# Side-chain swaps in a minibinder for a type VI lipoprotein

The target is the type VI lipoprotein IgE-like C-terminal domain-containing protein from Chlamydiia bacterium.

Target sequence: MNRMRLGICLLLFALVTSCTAQKQEETLTIQIRTTKSTNRGTPLYMIVKEATMAEYLLDDYHEIATQSFWKESEEKHLVKKVIIPGKTNKIVIDVPKKEGSMGLYFIFSNPGECWKYMIDQPQSKRVKVLLGEDQYEAINVYDG

Starting binder: LKERFNVSDDDLAAIIRWALKLYGFAVDPDLRYDEIEKRYSAEDLERIREPVEHFLRDYEAAQ

The two are predicted to dock like this:
């Protein structure tokens, strides 16, 4: 007999649940694993910045390292953080909702070839990094 | 710098050596903290003071 009242309750219930659905925030989560021998035992900078593929490919170690140490006018980094050998770090970054790429840069004191990495479309990604003595040893990207 | 920051002599020396090398100095890779002022002038060390202090502030934040 109360089908109209049941329909009204279901409608109200649906409205309540939909109020909580809208999240426009996009994040990139980076977990950094190290050992005591990472960067030969010395703390190092990690940098995250927006970069196109062209910019990323042209990014030079000495230039990026110098920018991290000596602040360049108007040069922007989304994140600059010291990584301590033997510690695990988790970094959460608010990223633009638009399409784009992020460059991830590890400023090793004596860098190997694996010192930078590009993350295409970083929105809602989880990234796990293993840092070795002179370079990163593994980077894995997960949707998340 | 050491009195203001919680950092070991070894780590501080490594950071200073790296900053000097990045700036363009020839640097003994085994140079100890107590040897730095003997090898570089006060003027030369002043050129890397601010970036080293900046790194140490970021290092403290990460501890």
């Amino acid at each position: 007999m109360n089908r109209m009242r049941l329909g009204i309750c279901l409608l109200l219930f649906a409205l309540v649940t939909s109020c909580t659905a809208q999240k426009q925030e996009e994040t990139l989560t980076i977990q950094i694993r190290t050992t005591k021998s990472t960067n030969r035992g010395t703390p190092l900078y990690m940098i995250v910045k927006e970069a196109t593929m062209a910019e990323y490919l042209l990014d030079d170690y000495h230039e990026i390292a110098t920018q991290s140490f000596w602040k360049e006018s108007e040069e922007k980094h989304l994140v600059k953080k010291v990584i301590i050998p033997g510690k695990t770090n988790k970094i959460v970054i608010d990223v633009p909702k638009k399409e784009g790429s992020m460059g991830l840069y590890f400023i090793f004191s004596n860098p190997g070839e694996c010192w930078k990495y590009m993350i295409d479309q970083p929105q809602s990604k989880r990234v796990k990094v293993l840092l070795g003595e002179d370079q990163y040893e593994a980077i894995n990207v997960y949707d998340g | 710098l050491k009195e203001r920051f919680n950092v070991s002599d070894d780590d501080l020396a490594a950071i200073i050596r790296w900053a000097l090398k990045l700036y363009g100095f020839a640097v003994d890779p085994d140079l100890r903290y107590d040897e730095i002022e003997k090898r570089y002038s006060a003027e030369d060390l002043e050129r890397i003071r601010e970036p080293v202090e900046h790194f140490l502030r970021d290092y403290e934040a990460a501890q």

All structures and binding changes here are computational predictions, not experimental observations.

## Round 1: L22T

The swap was L22T, and the predicted outcome was a large loss of affinity. Leu22, in binder helix 1, had rested against target Ala65, Phe69 and Trp70, with a backbone hydrogen bond to His62. Threonine reached Thr66 but lost that bond and Trp70, which also parted from binder Ile48. It was probably too short and polar for this hydrophobic patch.

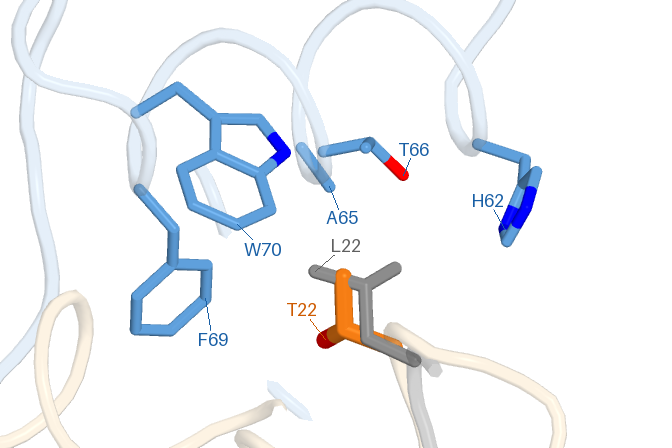
L22T near target His62, Phe69 and Trp70, with the old side chain gray, the new one orange and target residues blue. Only one of the repeated predictions is pictured each time, with dashes for its possible hydrogen bonds; the text goes by what most predictions agree on, which may be fewer bonds.

## Round 2: F55Y

Next came F55Y. Predicted verdict: a large loss. Phe55, in binder helix 3, had nestled among target Pro43, Leu44, Tyr45, Phe69 and Val82. Tyrosine hydrogen-bonded to the backbone of the first two instead, and binder Ile48 lost target Trp70. Burying a hydroxyl may have cost more than the bonds repaid.

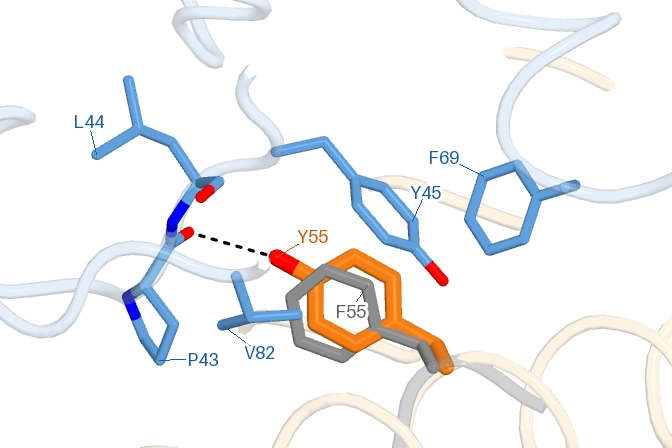
F55Y among target Pro43, Leu44, Tyr45, Phe69 and Val82.

## Round 3: H54R

Carrying H54R, the binder was predicted to bind better, and it became the parent for the next round. His54 in helix 3 had only grazed the target. Arginine hydrogen-bonded to the backbone of target Phe69 and formed a salt bridge with Glu72, which apparently outweighed lying near the positive Lys80.

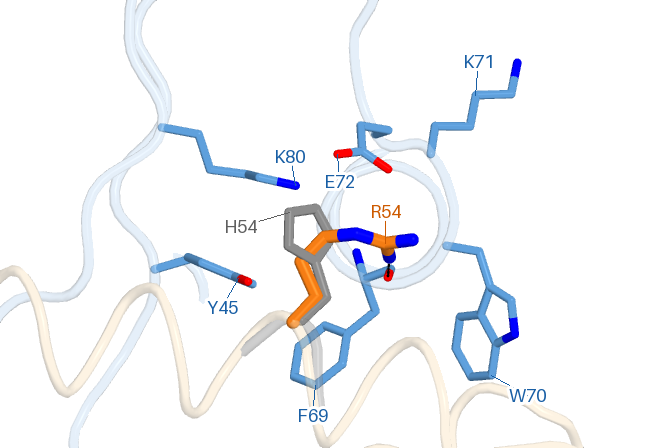
H54R with target Phe69, Glu72 and Lys80.

## Round 4: P51Q

With P51Q introduced, computed affinity fell sharply. Pro51 in helix 3 had touched target Phe69 and Trp70, but glutamine kept only Phe69. Binder Leu22 and Ile48 lost Trp70 too, and new hydrogen bonds from binder Lys21 to target Ser109 and Asn110 evidently did not compensate.

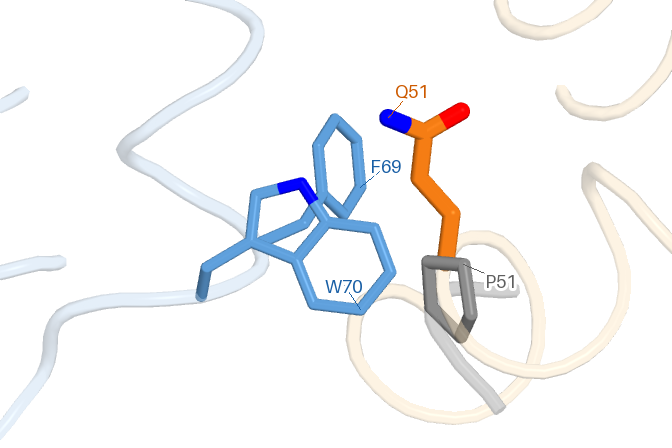
P51Q beside target Phe69 and Trp70.

## Round 5: L22F

L22F, placed in the parent, shifted predicted binding far downward. The ring lay against target His62, Ala65 and Thr66, giving up leucine's contacts with Phe69 and Trp70 and the backbone bond to His62. With both threonine and phenylalanine faring badly, leucine's shape seemed to matter as well as its hydrophobicity.

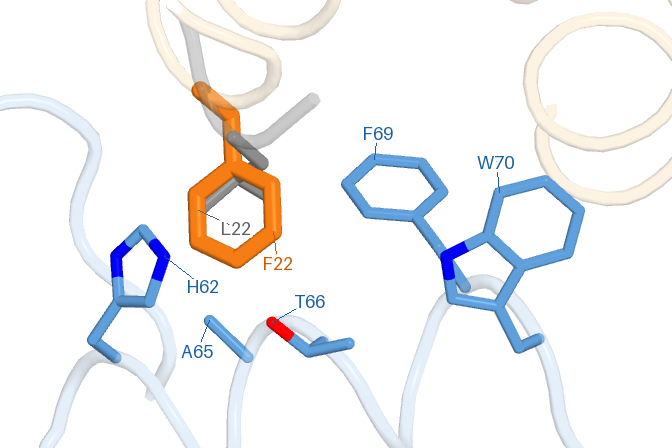
L22F with target His62, Ala65, Thr66, Phe69 and Trp70.

## Round 6: P51Y

In the model, P51Y appeared to leave the binder much worse at binding. Tyrosine still touched target Phe69 and Trp70, but binder Leu22 and Ile48 again came away from Trp70. Compact proline may have let those neighbors close around the tryptophan.

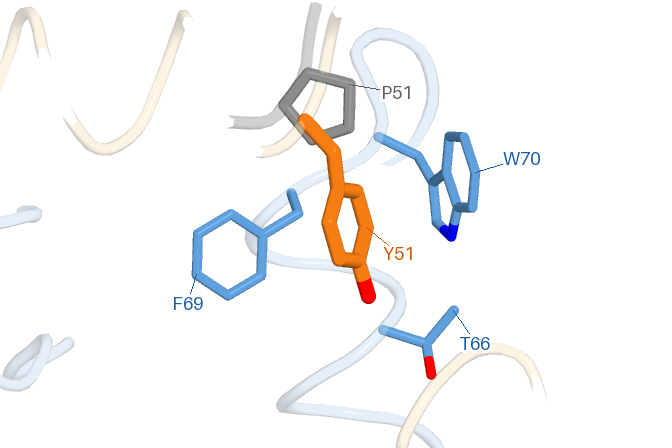
P51Y beside target Thr66, Phe69 and Trp70.

## Round 7: Y23L/D34E

The swaps were Y23L/D34E, and the predicted outcome was a gain of affinity, so both were carried forward. Leu23 in helix 1 kept tyrosine's contact with target Trp70, while position 34 in helix 2 had no stable contact before or after. Binder Trp18 and Lys21 gained hydrogen bonds to target Tyr61 and Asn110, respectively, and binder Val52 reached Phe69. Neither swap was tried alone, so the credit could not be assigned.

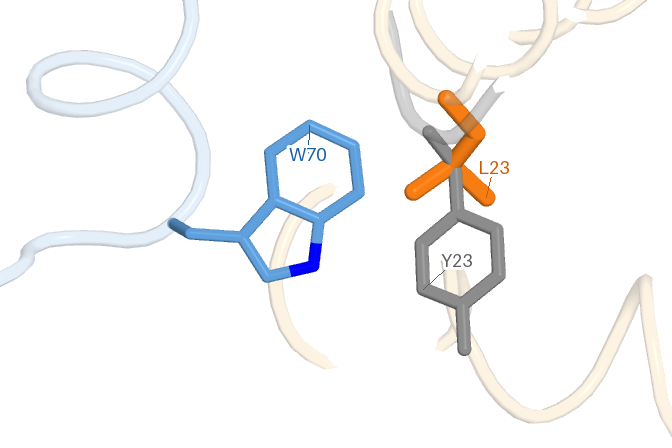
Y23L beside target Trp70.

## Round 8: I48R

Next came I48R. Predicted verdict: a large loss. Arginine in helix 3 still lay against target Trp70, but the binder lost Trp18's bond to Tyr61 and Val52's contact with Phe69. A flexible, charged chain was plausibly a poor substitute for isoleucine in this nonpolar cluster.

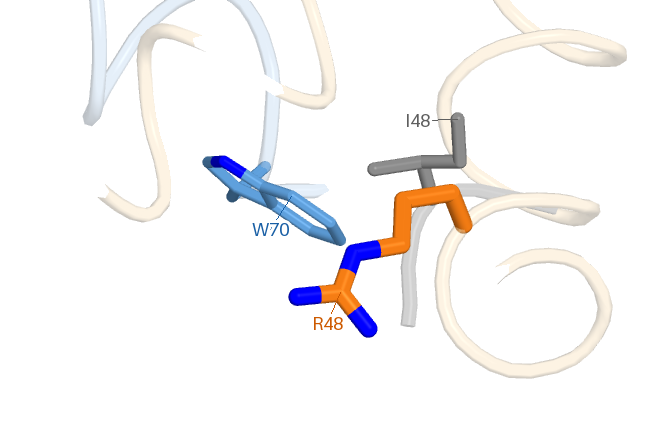
I48R beside target Trp70.

## Round 9: F55W

Carrying F55W, the binder was predicted to bind worse than the parent. Tryptophan lost target Leu44 but kept phenylalanine's other partners. The loss was milder than with tyrosine, suggesting that the site tolerated extra bulk better than a hydroxyl, though it preferred neither.

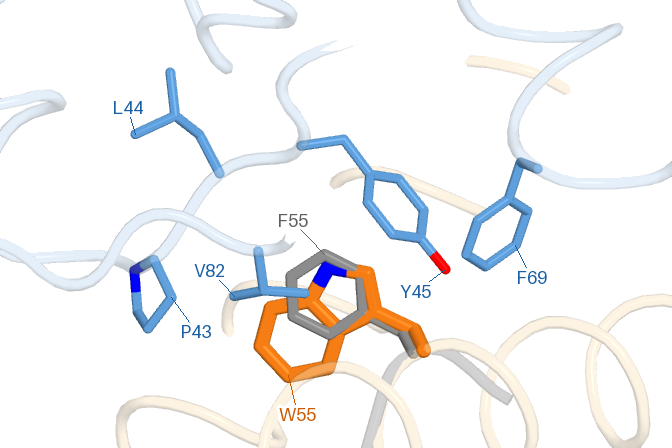
F55W among target Pro43, Leu44, Tyr45, Phe69 and Val82.

## Round 10: A14K/A62Y

With A14K/A62Y introduced, computed affinity dropped steeply. Binder Ala14 in helix 1 had sat against target Thr42, and Ala62 in helix 3 against Val82 and Ile84, with a backbone bond to Lys87. Both replacements merely brushed the target, and binder Gln63 lost Ile84. Either or both may have been too large.

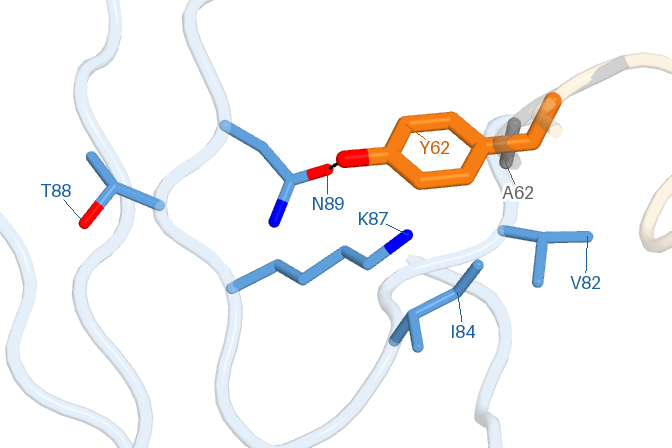
A62Y near target Val82, Ile84 and Lys87.

## Round 11: F55Y

F55Y, placed in the updated parent, again shifted predicted binding far downward. Tyrosine hydrogen-bonded to the backbone of target Pro43 and lost Leu44. This time nothing was lost elsewhere, pointing to a problem within the site itself.

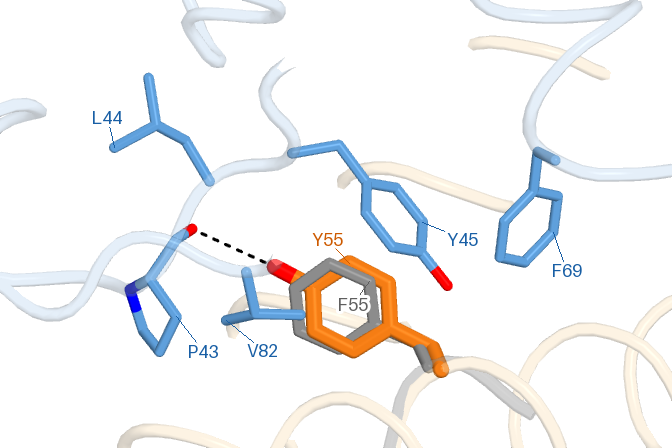
F55Y with target Pro43, Leu44, Tyr45, Phe69 and Val82.

## Round 12: A14V/D58N

In the model, A14V/D58N appeared to leave binding about the same, and the parent was retained. Binder Val14 still touched target Thr42, and Asn58 in helix 3 preserved aspartate's contact and hydrogen bond with Tyr45. Binder Trp18 traded its bond to Tyr61 for contacts with Leu44 and Phe108, so that bond looked dispensable.

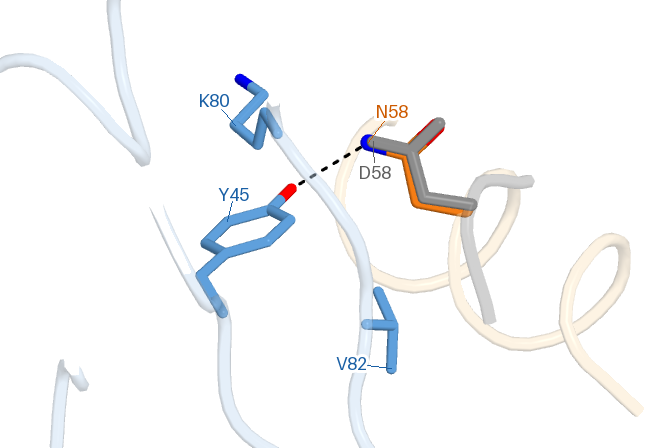
D58N near target Tyr45, Lys80 and Val82.

## Round 13: W18L

The swap was W18L, and the predicted outcome was a gain of affinity, making this the new parent. Leucine in helix 1 kept target Phe69 and Ser109 but gave up Ile107 and the bond to Tyr61. Binder Phe55 gained a backbone hydrogen bond to Tyr45, while Lys21 lost Asn110 and Val52 lost Phe69. The contacts did not clearly explain the gain, though a smaller residue may have eased the fit.

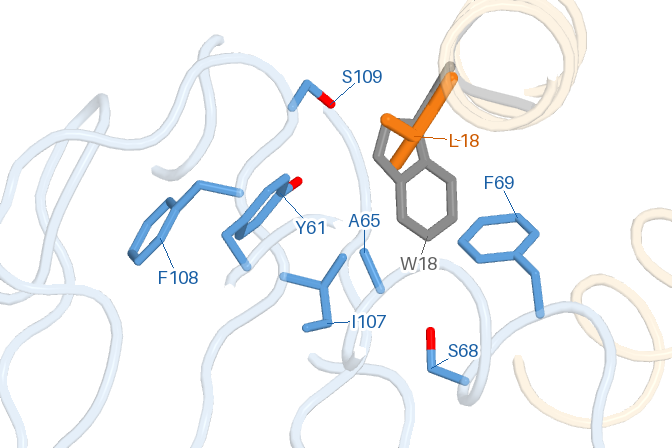
W18L with target Tyr61, Phe69, Ile107 and Ser109.

## Round 14: P51A/F55N

Next came P51A/F55N. Predicted verdict: a large loss. Binder Ala51 kept proline's partners, yet Leu22 lost target Trp70. Asn55 hydrogen-bonded to Tyr45 and the Phe69 backbone but abandoned Pro43, Leu44 and Val82. The polar bonds probably could not replace the lost hydrophobic contact, although either swap could have done the damage.

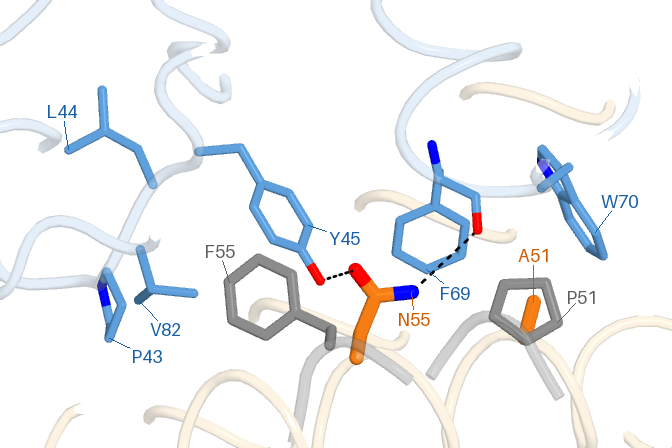
P51A/F55N with target Pro43, Tyr45, Phe69, Trp70 and Val82.

## Round 15: D58N

Carrying D58N alone, the binder was essentially unchanged in predicted binding, and the swap was not kept. Asparagine held the same contact and hydrogen bond with target Tyr45, suggesting that the negative charge was unnecessary.

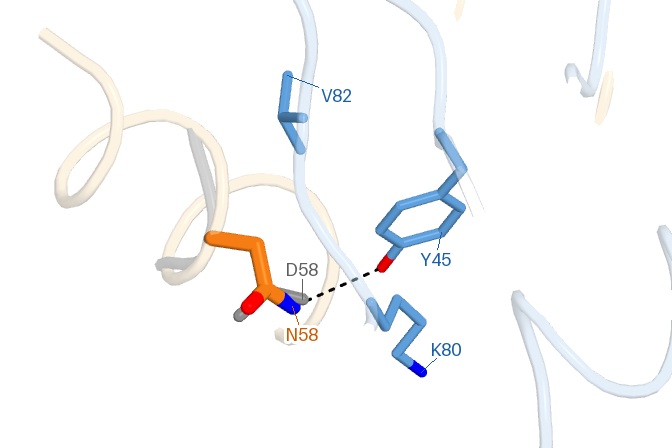
D58N beside target Tyr45, Lys80 and Val82.

## Round 16: L23V/P51Y

With L23V/P51Y introduced, computed affinity fell heavily. Both new residues touched target Trp70, but binder Leu22 and Ile48 lost it. P51Y alone had done the same in round 6, so little could be concluded about valine.

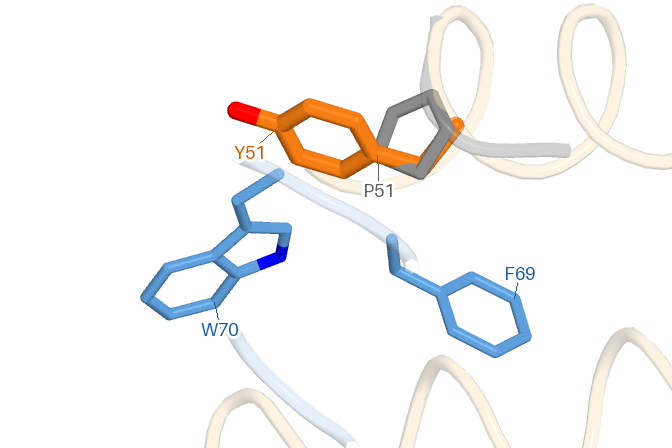
P51Y with target Phe69 and Trp70.

## Round 17: I15L/P51N

I15L/P51N, placed in the parent, lowered predicted binding greatly, and the binder shifted on the target. Position 15 in helix 1, previously just skimming target Phe69, now met Pro43, Tyr45 and Val82. Asn51 added hydrogen bonds to Lys80 and the Phe69 backbone. However, binder Leu18 lost Phe69, and Leu22 lost Trp70 and its bond to His62, which may have outweighed the additions.

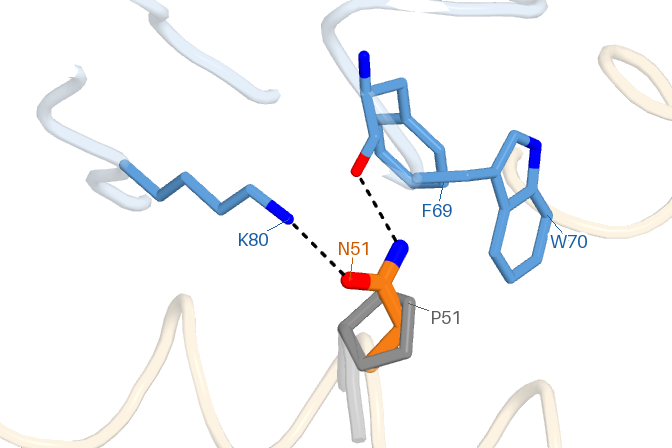
P51N with target Phe69, Trp70 and Lys80, the old binder laid onto the new pose.

## Round 18: L18Y/D58L

In the model, L18Y/D58L appeared to leave the binder worse at binding. Binder Tyr18 gained target Thr42, Leu44 and Ile107, plus hydrogen bonds to the Tyr45 and Ile107 backbones, but lost Ser109. Leu58 left Tyr45 for Lys80 and Val82. Renewed bulk at 18, the missing hydrogen bond at 58, or both might have been responsible.

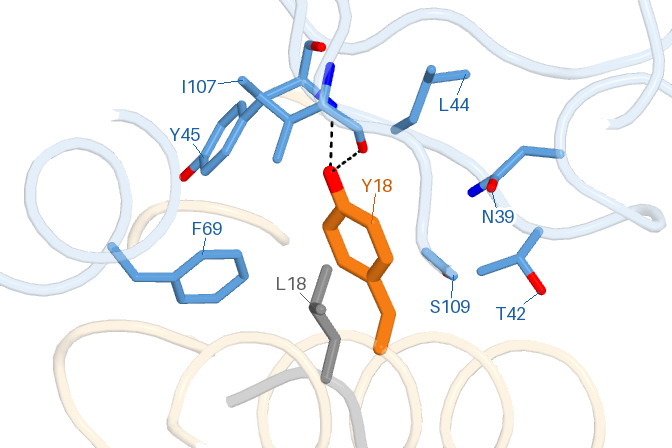
L18Y with target Thr42, Leu44, Tyr45, Phe69, Ile107 and Ser109.

## Round 19: F55M/D58W

The swaps were F55M/D58W, and the predicted outcome was a large loss of affinity. Binder Met55 kept target Tyr45 and Phe69 but lost Pro43, Leu44 and Val82. Trp58 lay against Tyr45, Phe69 and Lys80 without aspartate's hydrogen bond. An underfilled site at 55 was plausible, but the two effects could not be separated.

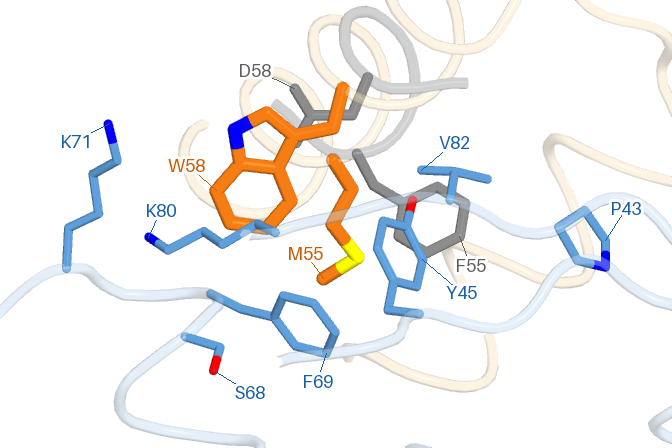
F55M/D58W with target Pro43, Tyr45, Phe69, Lys80 and Val82.

## The final design and what the target wants

The best design came from round 13. It carried W18L/Y23L/D34E/H54R and was predicted to bind far better than the start, with a confidently modelled interface.

Final binder: LKERFNVSDDDLAAIIRLALKLLGFAVDPDLRYEEIEKRYSAEDLERIREPVERFLRDYEAAQ

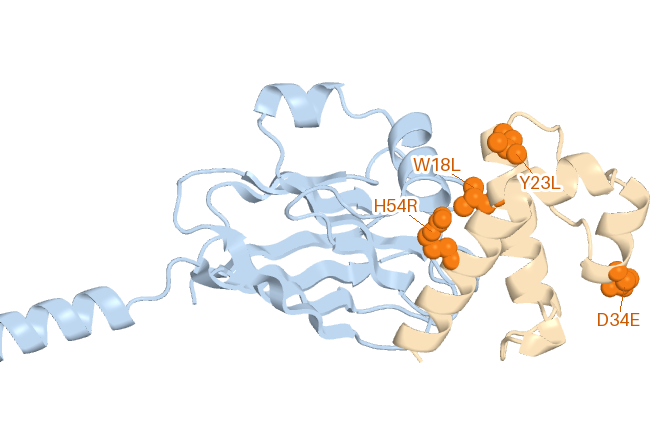
The final complex, with the target pale blue, the binder pale orange and side chains that differ from the start as orange spheres.

The predictions favored a closely fitted hydrophobic core around target Phe69 and Trp70, built from binder Leu22, Ile48 and Pro51, with Leu23 alongside. Every design that replaced Pro51 or Leu22 broke the contact between position 22 and Trp70 and fared much worse. Binder position 55 was best as phenylalanine, spanning target Pro43, Leu44, Tyr45, Phe69 and Val82, and position 18 did better as leucine than as tryptophan.

Around that core, the predictions favored arginine at binder position 54, whose bond to the target Phe69 backbone persisted in the final model, although its salt bridge with Glu72 did not. Aspartate and asparagine at 58 served equally as partners for target Tyr45. Small residues looked safest at 14 and 62, though that evidence came from paired swaps.

The things to avoid were polar or charged replacements in the core and larger rings at binder positions 22, 51 and 55. Extra hydrogen bonds repeatedly failed to rescue predicted binding once the hydrophobic fit was disturbed.